# Fitting a nanobody to the charged, aromatic face of a DUF1033 protein

Exposed aromatic rings reward a binder that buries them, but charges scattered among them need partners or continued access to water. That was the problem posed by this site on a DUF1033 domain-containing protein from Bacillales.

Target: MYMYKIIYMKADYEPWWQFDGWEEYIVSTKQFDTEQQFQMALNHLLAQFRNKYEFEAHKNERFYAFWSEDECEFCEACDDDAQIYHGIIVLTPEAITR

Starting nanobody: QVQLQESGGGSVQAGGSLTLSCAASGYTDNIYRMGWFRQAPGKENEGVAAIIWADNHTTYADSVKGRFTISRDNAKDTVYLRMNSLKPEDTAIYYCASYDLLTRPGEDIDYWGQGTQVTVSS

In silico complex, binder last:
Amino acid sequence: MYMYKIIYMKADYEPWWQFDGWEEYIVSTKQFDTEQQFQMALNHLLAQFRNKYEFEAHKNERFYAFWSEDECEFCEACDDDAQIYHGIIVLTPEAITR
Amino acid sequence: QVQLQESGGGSVQAGGSLTLSCAASGYTDNIYRMGWFRQAPGKENEGVAAIIWADNHTTYADSVKGRFTISRDNAKDTVYLRMNSLKPEDTAIYYCASYDLLTRPGEDIDYWGQGTQVTVSS
């Protein structure tokens, strides 16, 4: 069985780093049975995020990062504020099986 | 635009230490975050440590916290990865990467070094 997933995460780094432990920052995971359902959901999510956030970066159509300069959270280890990124990670059957 | 040159890789025994360097040159004015990825045989790249250029905010993979330290030379466009208490699981090709500050639209705004091998034997 192949699956399509869209993972939404929030962290003080972009989603393409995939530092060990990144799974703790996942906000939601959605799964889809077909490519069509997946693509419709992804397009809708990206449109919403593009409307909401000032900045976007993406890597290989697999990782997307969205942020606004005003969205920071206090980082106790840093004793300072850290930029928050809204990350979208795309998983498709090709990525999972290869 | 940005060129990255890694150095400092090599072979050590478990428990040993190595320090990797990555010097950036070219058009470095827009560097936002710079750091290290590693790729072990048969695995995907994973982030190891990164530092925000302007304020030295650091991020570490859980598997290296307390053992690895990333730092930046304020006088040079160079980052270092000091690796202590090395384990066989740390064996990988280590790649330096830099990511630009996003005020310009574009996909894949990143630069990569050629990689340096780190081998940790028991």
């Amino acid at each position: 069985m192949y699956m399509y997933k869209i993972i939404y995460m929030k962290a003080d780094y972009e989603p393409w780093w995939q530092f060990d432990g990144w799974e703790e920052y996942i906000v939601s995971t959605k799964q889809f049975d077909t490519e069509q359902q997946f693509q419709m959901a992804l397009n809708h999510l990206l449109a919403q995020f593009r409307n909401k956030y000032e900045f976007e970066a993406h890597k290989n159509e697999r990782f997307y990062a969205f942020w606004s300069e005003d969205e920071c959270e206090f980082c106790e280890a840093c004793d300072d504020d850290a930029q928050i990124y809204h990350g979208i990670i795309v998983l498709t059957p090709e990525a999972i099986t290869r | 635009q940005v060129q990255l040159q890694e150095s400092g890789g090599g072979s050590v025994q478990a428990g040993g230490s190595l320090t990797l360097s990555c010097a950036a040159s070219g058009y470095t004015d827009n560097i936002y975050r710079m750091g290290w990825f590693r790729q072990a045989p048969g695995k995907e790249n994973e982030g190891v440590a990164a530092i925000i250029w302007a304020d030295n905010h650091t991020t570490y993979a859980d598997s290296v916290k307390g053992r690895f330290t990333i730092s930046r030379d304020n006088a040079k466009d160079t980052v270092y990865l000091r690796m202590n208490s090395l384990k066989p699981e740390d064996t990988a090709i280590y790649y330096c990467a830099s990511y630009d500050l996003l005020t310009r639209p574009g996909e894949d705004i990143d630069y990569w070094g050629q990689g340096t091998q780190v081998t940790v034997s028991s």

All structures and binding outcomes here were computed, not measured. Numbering runs sequentially along each chain, without an antibody scheme. Each variant was compared with the working design, the best up to that point.

## Around the target's Trp16 and Trp17

The first variant, with tryptophan in place of Tyr99 and glycine in place of Asp108, was predicted to underperform the starting design. In CDR3, Tyr99 had rested on the target's Trp16 and Trp17, while Asp108 touched target Lys59 and hydrogen-bonded to target His58, backbone to backbone. No reliable pose emerged; either ring bulk or added loop flexibility could have been responsible.

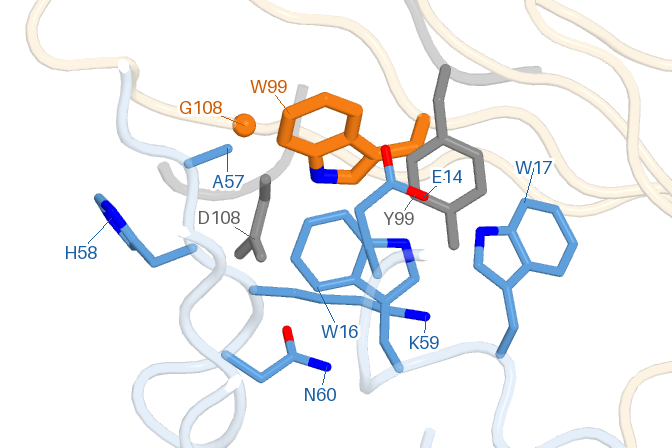
Tryptophan at 99 and glycine at 108 near target Trp16, Trp17 and Lys59, with old side chains gray, new ones orange and target residues blue. Dashes in these pictures mark polar contacts in a single prediction; the discussion ignores those that don't recur across predictions.

Phenylalanine in place of Tyr32 with aspartate in place of Arg33, both in CDR1, weakened the modelled interface. Tyr32 had hydrogen-bonded to target Tyr85, and Arg33 had lain against target Tyr13 and Trp17 while pairing with target Glu14. The variant had no dependable pose, plausibly because it lost a hydroxyl and set an acid beside an acid.

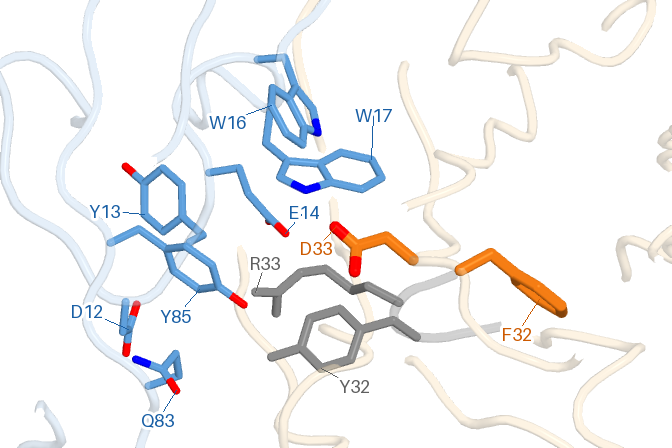
Phenylalanine at 32 and aspartate at 33 near target Glu14 and Tyr85.

Methionine in place of Arg33 with serine in place of His57 was predicted to be strongly affinity-reducing. Methionine could offer length but no salt bridge, and serine lacked the CDR2 ring that had touched the target's Cys75 and Cys78. The complex could not be placed confidently.

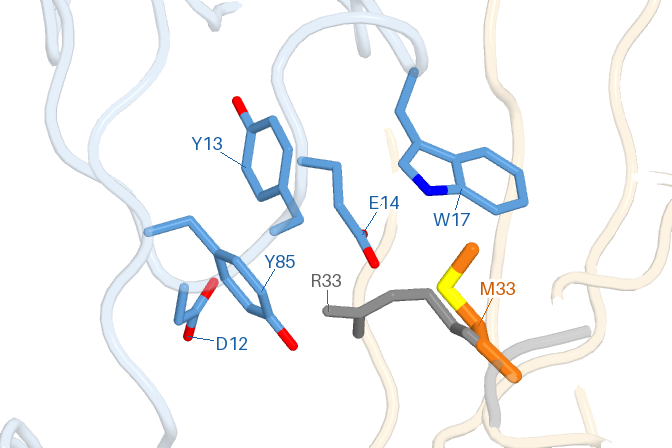
Methionine at 33, laid onto the earlier pose, near target Tyr13, Glu14 and Trp17.

With glycine in place of Arg33 and phenylalanine in place of Glu107, predicted binding worsened sharply. Glycine removed the arginine side chain entirely, and phenylalanine replaced a CDR3 residue that had hydrogen-bonded to the backbone of target Asn60. Again the pose was uncertain, and the blame could not be divided.

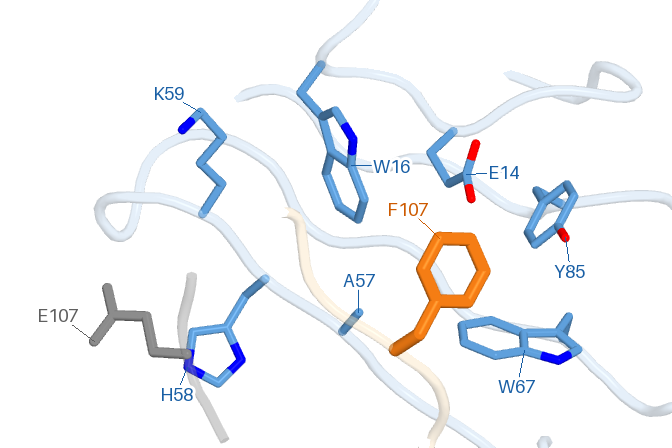
Phenylalanine at 107, laid onto the earlier pose, near target His58 and Lys59.

## CDR3 along the target's strand

Phenylalanine in place of Tyr99 with arginine in place of Pro105 was a predicted improvement, and both were carried forward. Phe99 kept the tryptophan contacts. Proline had made no steady contact, whereas Arg105 formed a salt bridge with target Glu56 and hydrogen bonds to the backbone of target Arg50 and Tyr53, despite Arg50's like charge. The binder's Arg104 and Gly106 also gained backbone bonds to that glutamate, suggesting that the loop had settled along the strand.

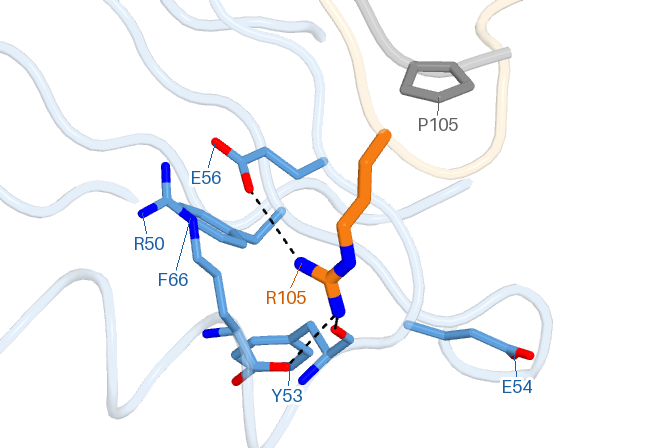
Arginine at 105 near target Arg50, Tyr53 and Glu56.

A variant with isoleucine in place of Asp108 and glutamate in place of Asp110 outperformed the working design in the prediction, and succeeded it. Position 108 gave up a salt bridge to target Lys59 but kept its backbone bond, and packed against that lysine and the target's Trp16 and Ala57. Glu110 retained its own bridge to the lysine and added packing. One residue apparently covered hydrocarbon while the other satisfied the charge.

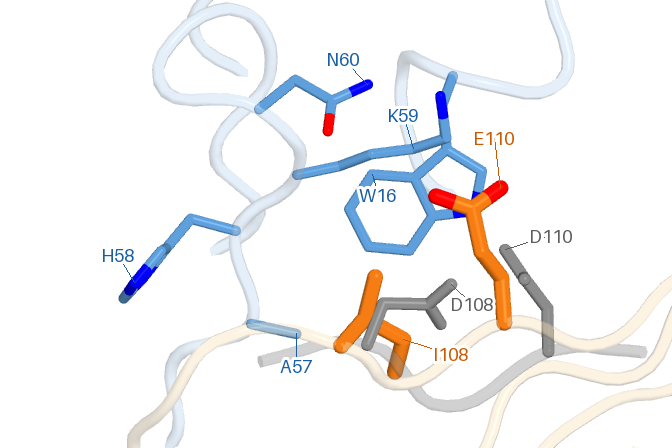
Isoleucine at 108 and glutamate at 110 near target Trp16, Ala57 and Lys59.

Alanine in place of Arg104 weakened the computed interface. Alanine preserved both the contact with target Phe55 and the backbone bond to target Glu56, so the contacts did not explain the loss. Removing a positive charge near target Glu54 may have mattered.

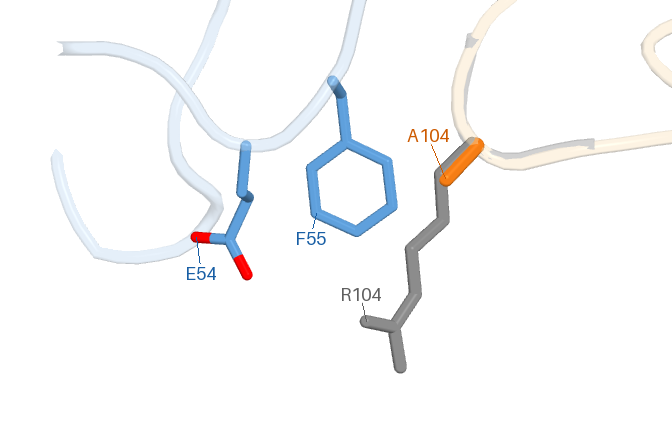
Alanine at 104 beside target Glu54 and Phe55.

Leucine in place of Phe99 with phenylalanine in place of Arg105 was, by prediction, heavily affinity-reducing. Leucine still reached both target tryptophans. Phe105 lay over target Glu54, Phe55 and Glu56 without arginine's salt bridge or hydrogen bonds. A nonpolar ring probably suited that acidic stretch poorly, though leucine may have contributed.

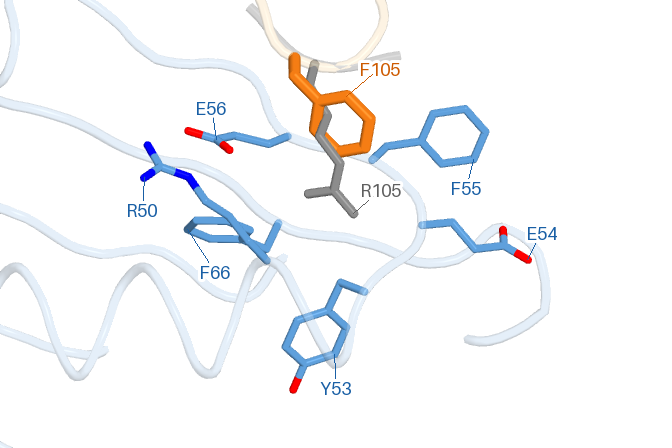
Phenylalanine at 105 near target Glu54, Phe55 and Glu56.

## CDR2 and the target's Asp12 loop

Predicted binding improved with tyrosine in place of His57, which joined the working design. Like histidine, it touched the target's Cys78 and Ala82, but it also packed against and hydrogen-bonded to target Asp12. As the only substitution, it earned the credit, probably through its longer reach.

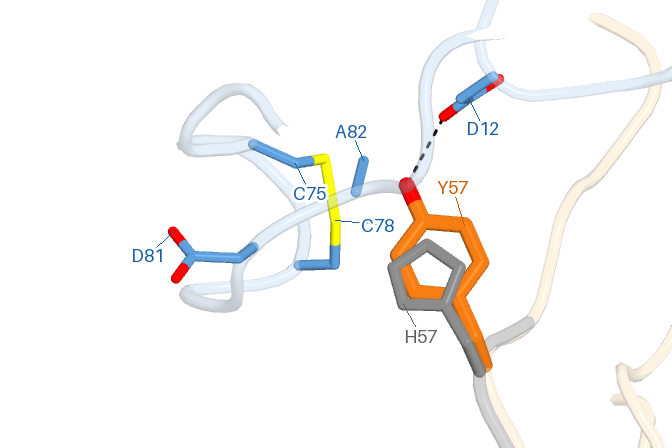
Tyrosine at 57 among target Asp12, Cys78 and Ala82.

Histidine in place of Tyr32 with lysine in place of Thr59 was a computed regression. His32 kept a hydrogen bond to target Tyr85 and added one to target Glu14, but lost tyrosine's packing. Lys59 of the binder kept threonine's contacts with target Tyr13 and Phe19 and paired with target Asp12. The new polar contacts may not have repaid the cost of shedding water.

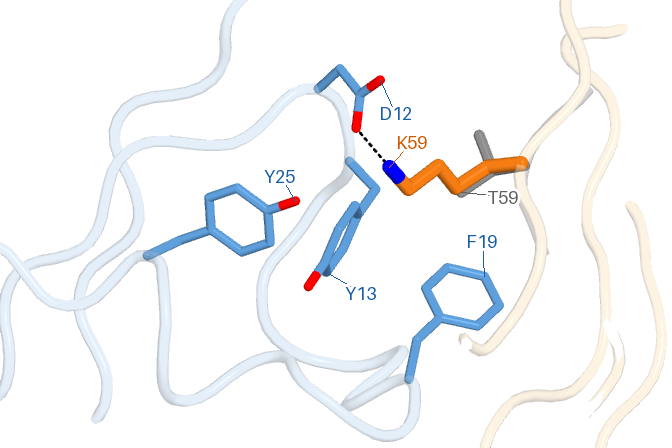
Lysine at binder position 59 near target Asp12, Tyr13 and Phe19.

## The aromatic patch and its edges

The variant with tyrosine in place of Arg33 and leucine in place of Ala50 was predicted to fall far below the working design. Both original residues had touched target Trp17, and arginine had also bonded to target Glu14 and Tyr85. No convincing pose remained, perhaps through crowding, loss of the charge, or both.

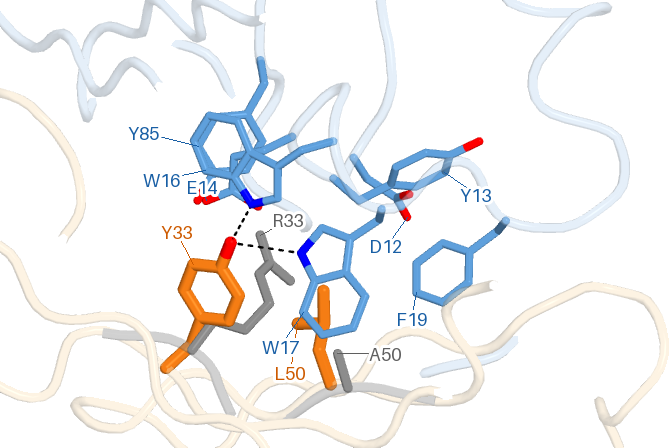
Tyrosine at 33 and leucine at 50 near target Glu14 and Trp17.

Glycine in place of Phe99 with threonine in place of Arg104 weakened the predicted interface. Glycine lost contact with both target tryptophans. Threonine kept the backbone bond and the packing on target Phe55, but not the salt bridge that Arg104 was by then making with target Glu54. Either loss could have been costly.

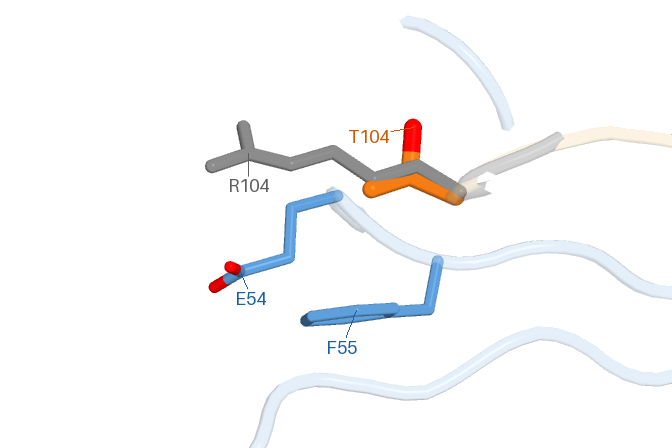
Threonine at 104 beside target Glu54 and Phe55.

Alanine in place of Thr59 with threonine in place of Ile108 was roughly affinity-neutral in the model and was not kept. Alanine still touched target Tyr13 and Phe19, and branched threonine preserved isoleucine's contacts with target Trp16 and Lys59. The binder's Tyr57 lost its bond to target Asp12, with no evident net penalty.

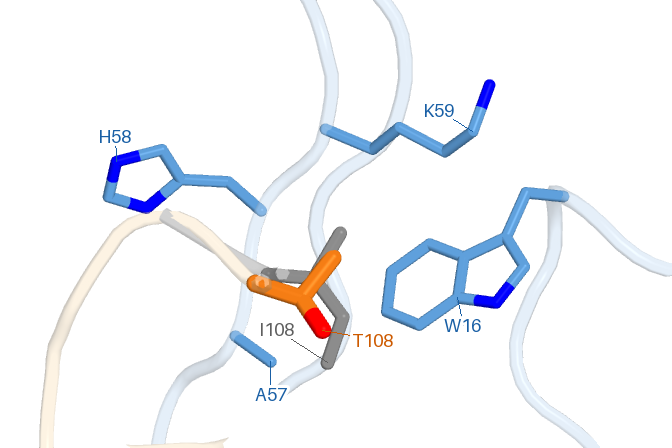
Threonine at 108 near target Trp16, His58 and Lys59.

With leucine in place of Tyr32, arginine in place of Ile52, proline in place of Thr58 and valine in place of Ile108, predicted binding improved, and all were adopted. Leu32 left target Tyr85 and packed on target Trp67. In CDR2, where isoleucine had only grazed that tyrosine, Arg52 hydrogen-bonded to it and lay against target Gln83. Position 58 made no lasting contact either way, and valine kept isoleucine's partners. The handover of the hydrogen bond may have helped, but no substitution was isolated.

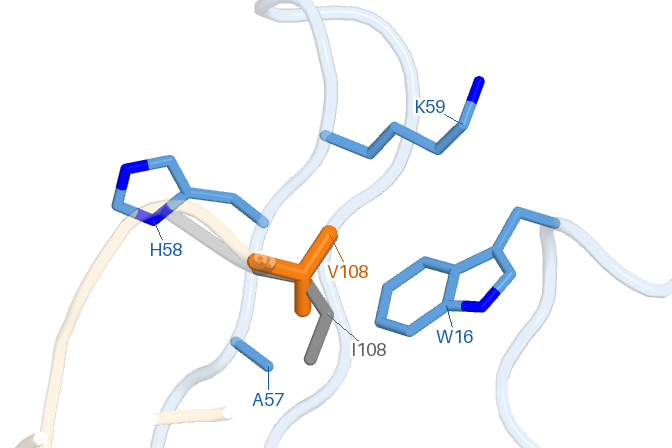
Valine at 108 near target Trp16, His58 and Lys59.

Histidine in place of Thr59 with serine in place of Val108 was a large predicted regression. Histidine kept the aromatic contacts and hydrogen-bonded to target Asp12. Serine held the backbone bond and touched target Trp16, but both it and the binder's Glu110 lost their packing on target Lys59. Uncovering that lysine, or adding bulk at binder position 59, could explain the drop.

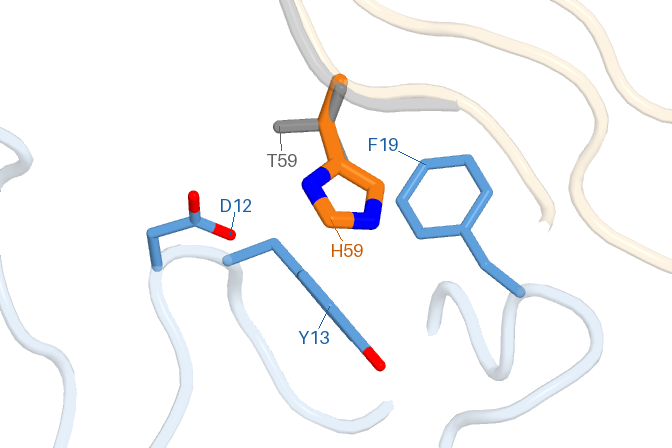
Histidine at binder position 59 near target Asp12, Tyr13 and Phe19.

A variant with tyrosine in place of Phe99 about matched the working design in predicted binding and was not adopted. Either ring touched the target's Trp16, Trp17 and Lys59. The hydroxyl seemed unimportant here, hinting that the earlier gain owed more to arginine at 105 than to phenylalanine at 99.

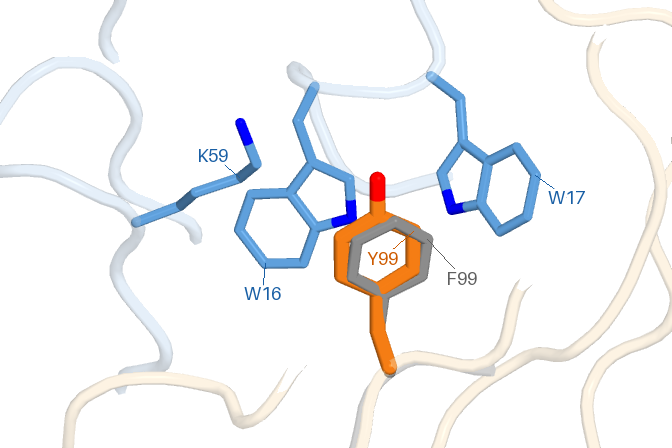
Tyrosine at 99 near target Trp16, Trp17 and Lys59.

## What this target wants

The best design was the variant that introduced Leu32, Arg52, Pro58 and Val108. It was predicted to bind far better than the start, with a confidently modelled interface.

Final nanobody: QVQLQESGGGSVQAGGSLTLSCAASGYTDNILRMGWFRQAPGKENEGVAAIRWADNYPTYADSVKGRFTISRDNAKDTVYLRMNSLKPEDTAIYYCASFDLLTRRGEVIEYWGQGTQVTVSS

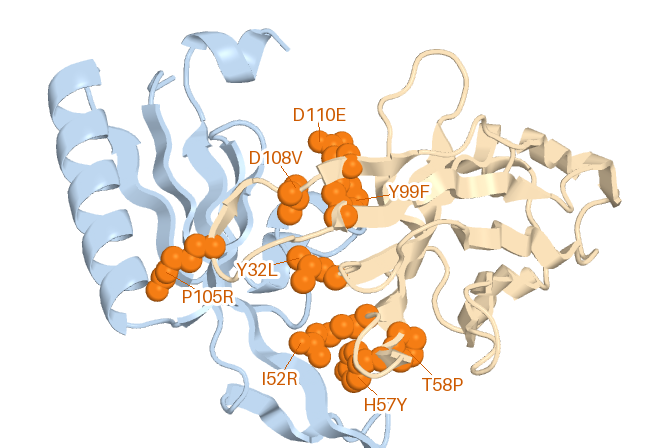
The final complex, with the target pale blue, the binder pale orange and side chains that differ from the start as orange spheres.

The predictions favored covering the target's tryptophans with phenylalanine or tyrosine at binder position 99 and a branched residue at 108, supported by the unchanged Phe37 and Ala50. They favored CDR3 backbone bonds to target Glu56 and His58, along with matched charges: the binder's Arg33, Arg104 and Arg105 opposite target Glu14, Glu54 and Glu56 respectively, and its Glu110 opposite target Lys59. Tyrosine suited binder position 57, while Leu32 and Arg52 were supported only as part of a group.

The changes to avoid were replacing Arg33, Arg104 or Arg105, putting glycine at 99, shrinking 108 to serine or glycine, and enlarging the binder's Thr59. All fared worse in the predictions, although only the loss of Arg104 was tested alone.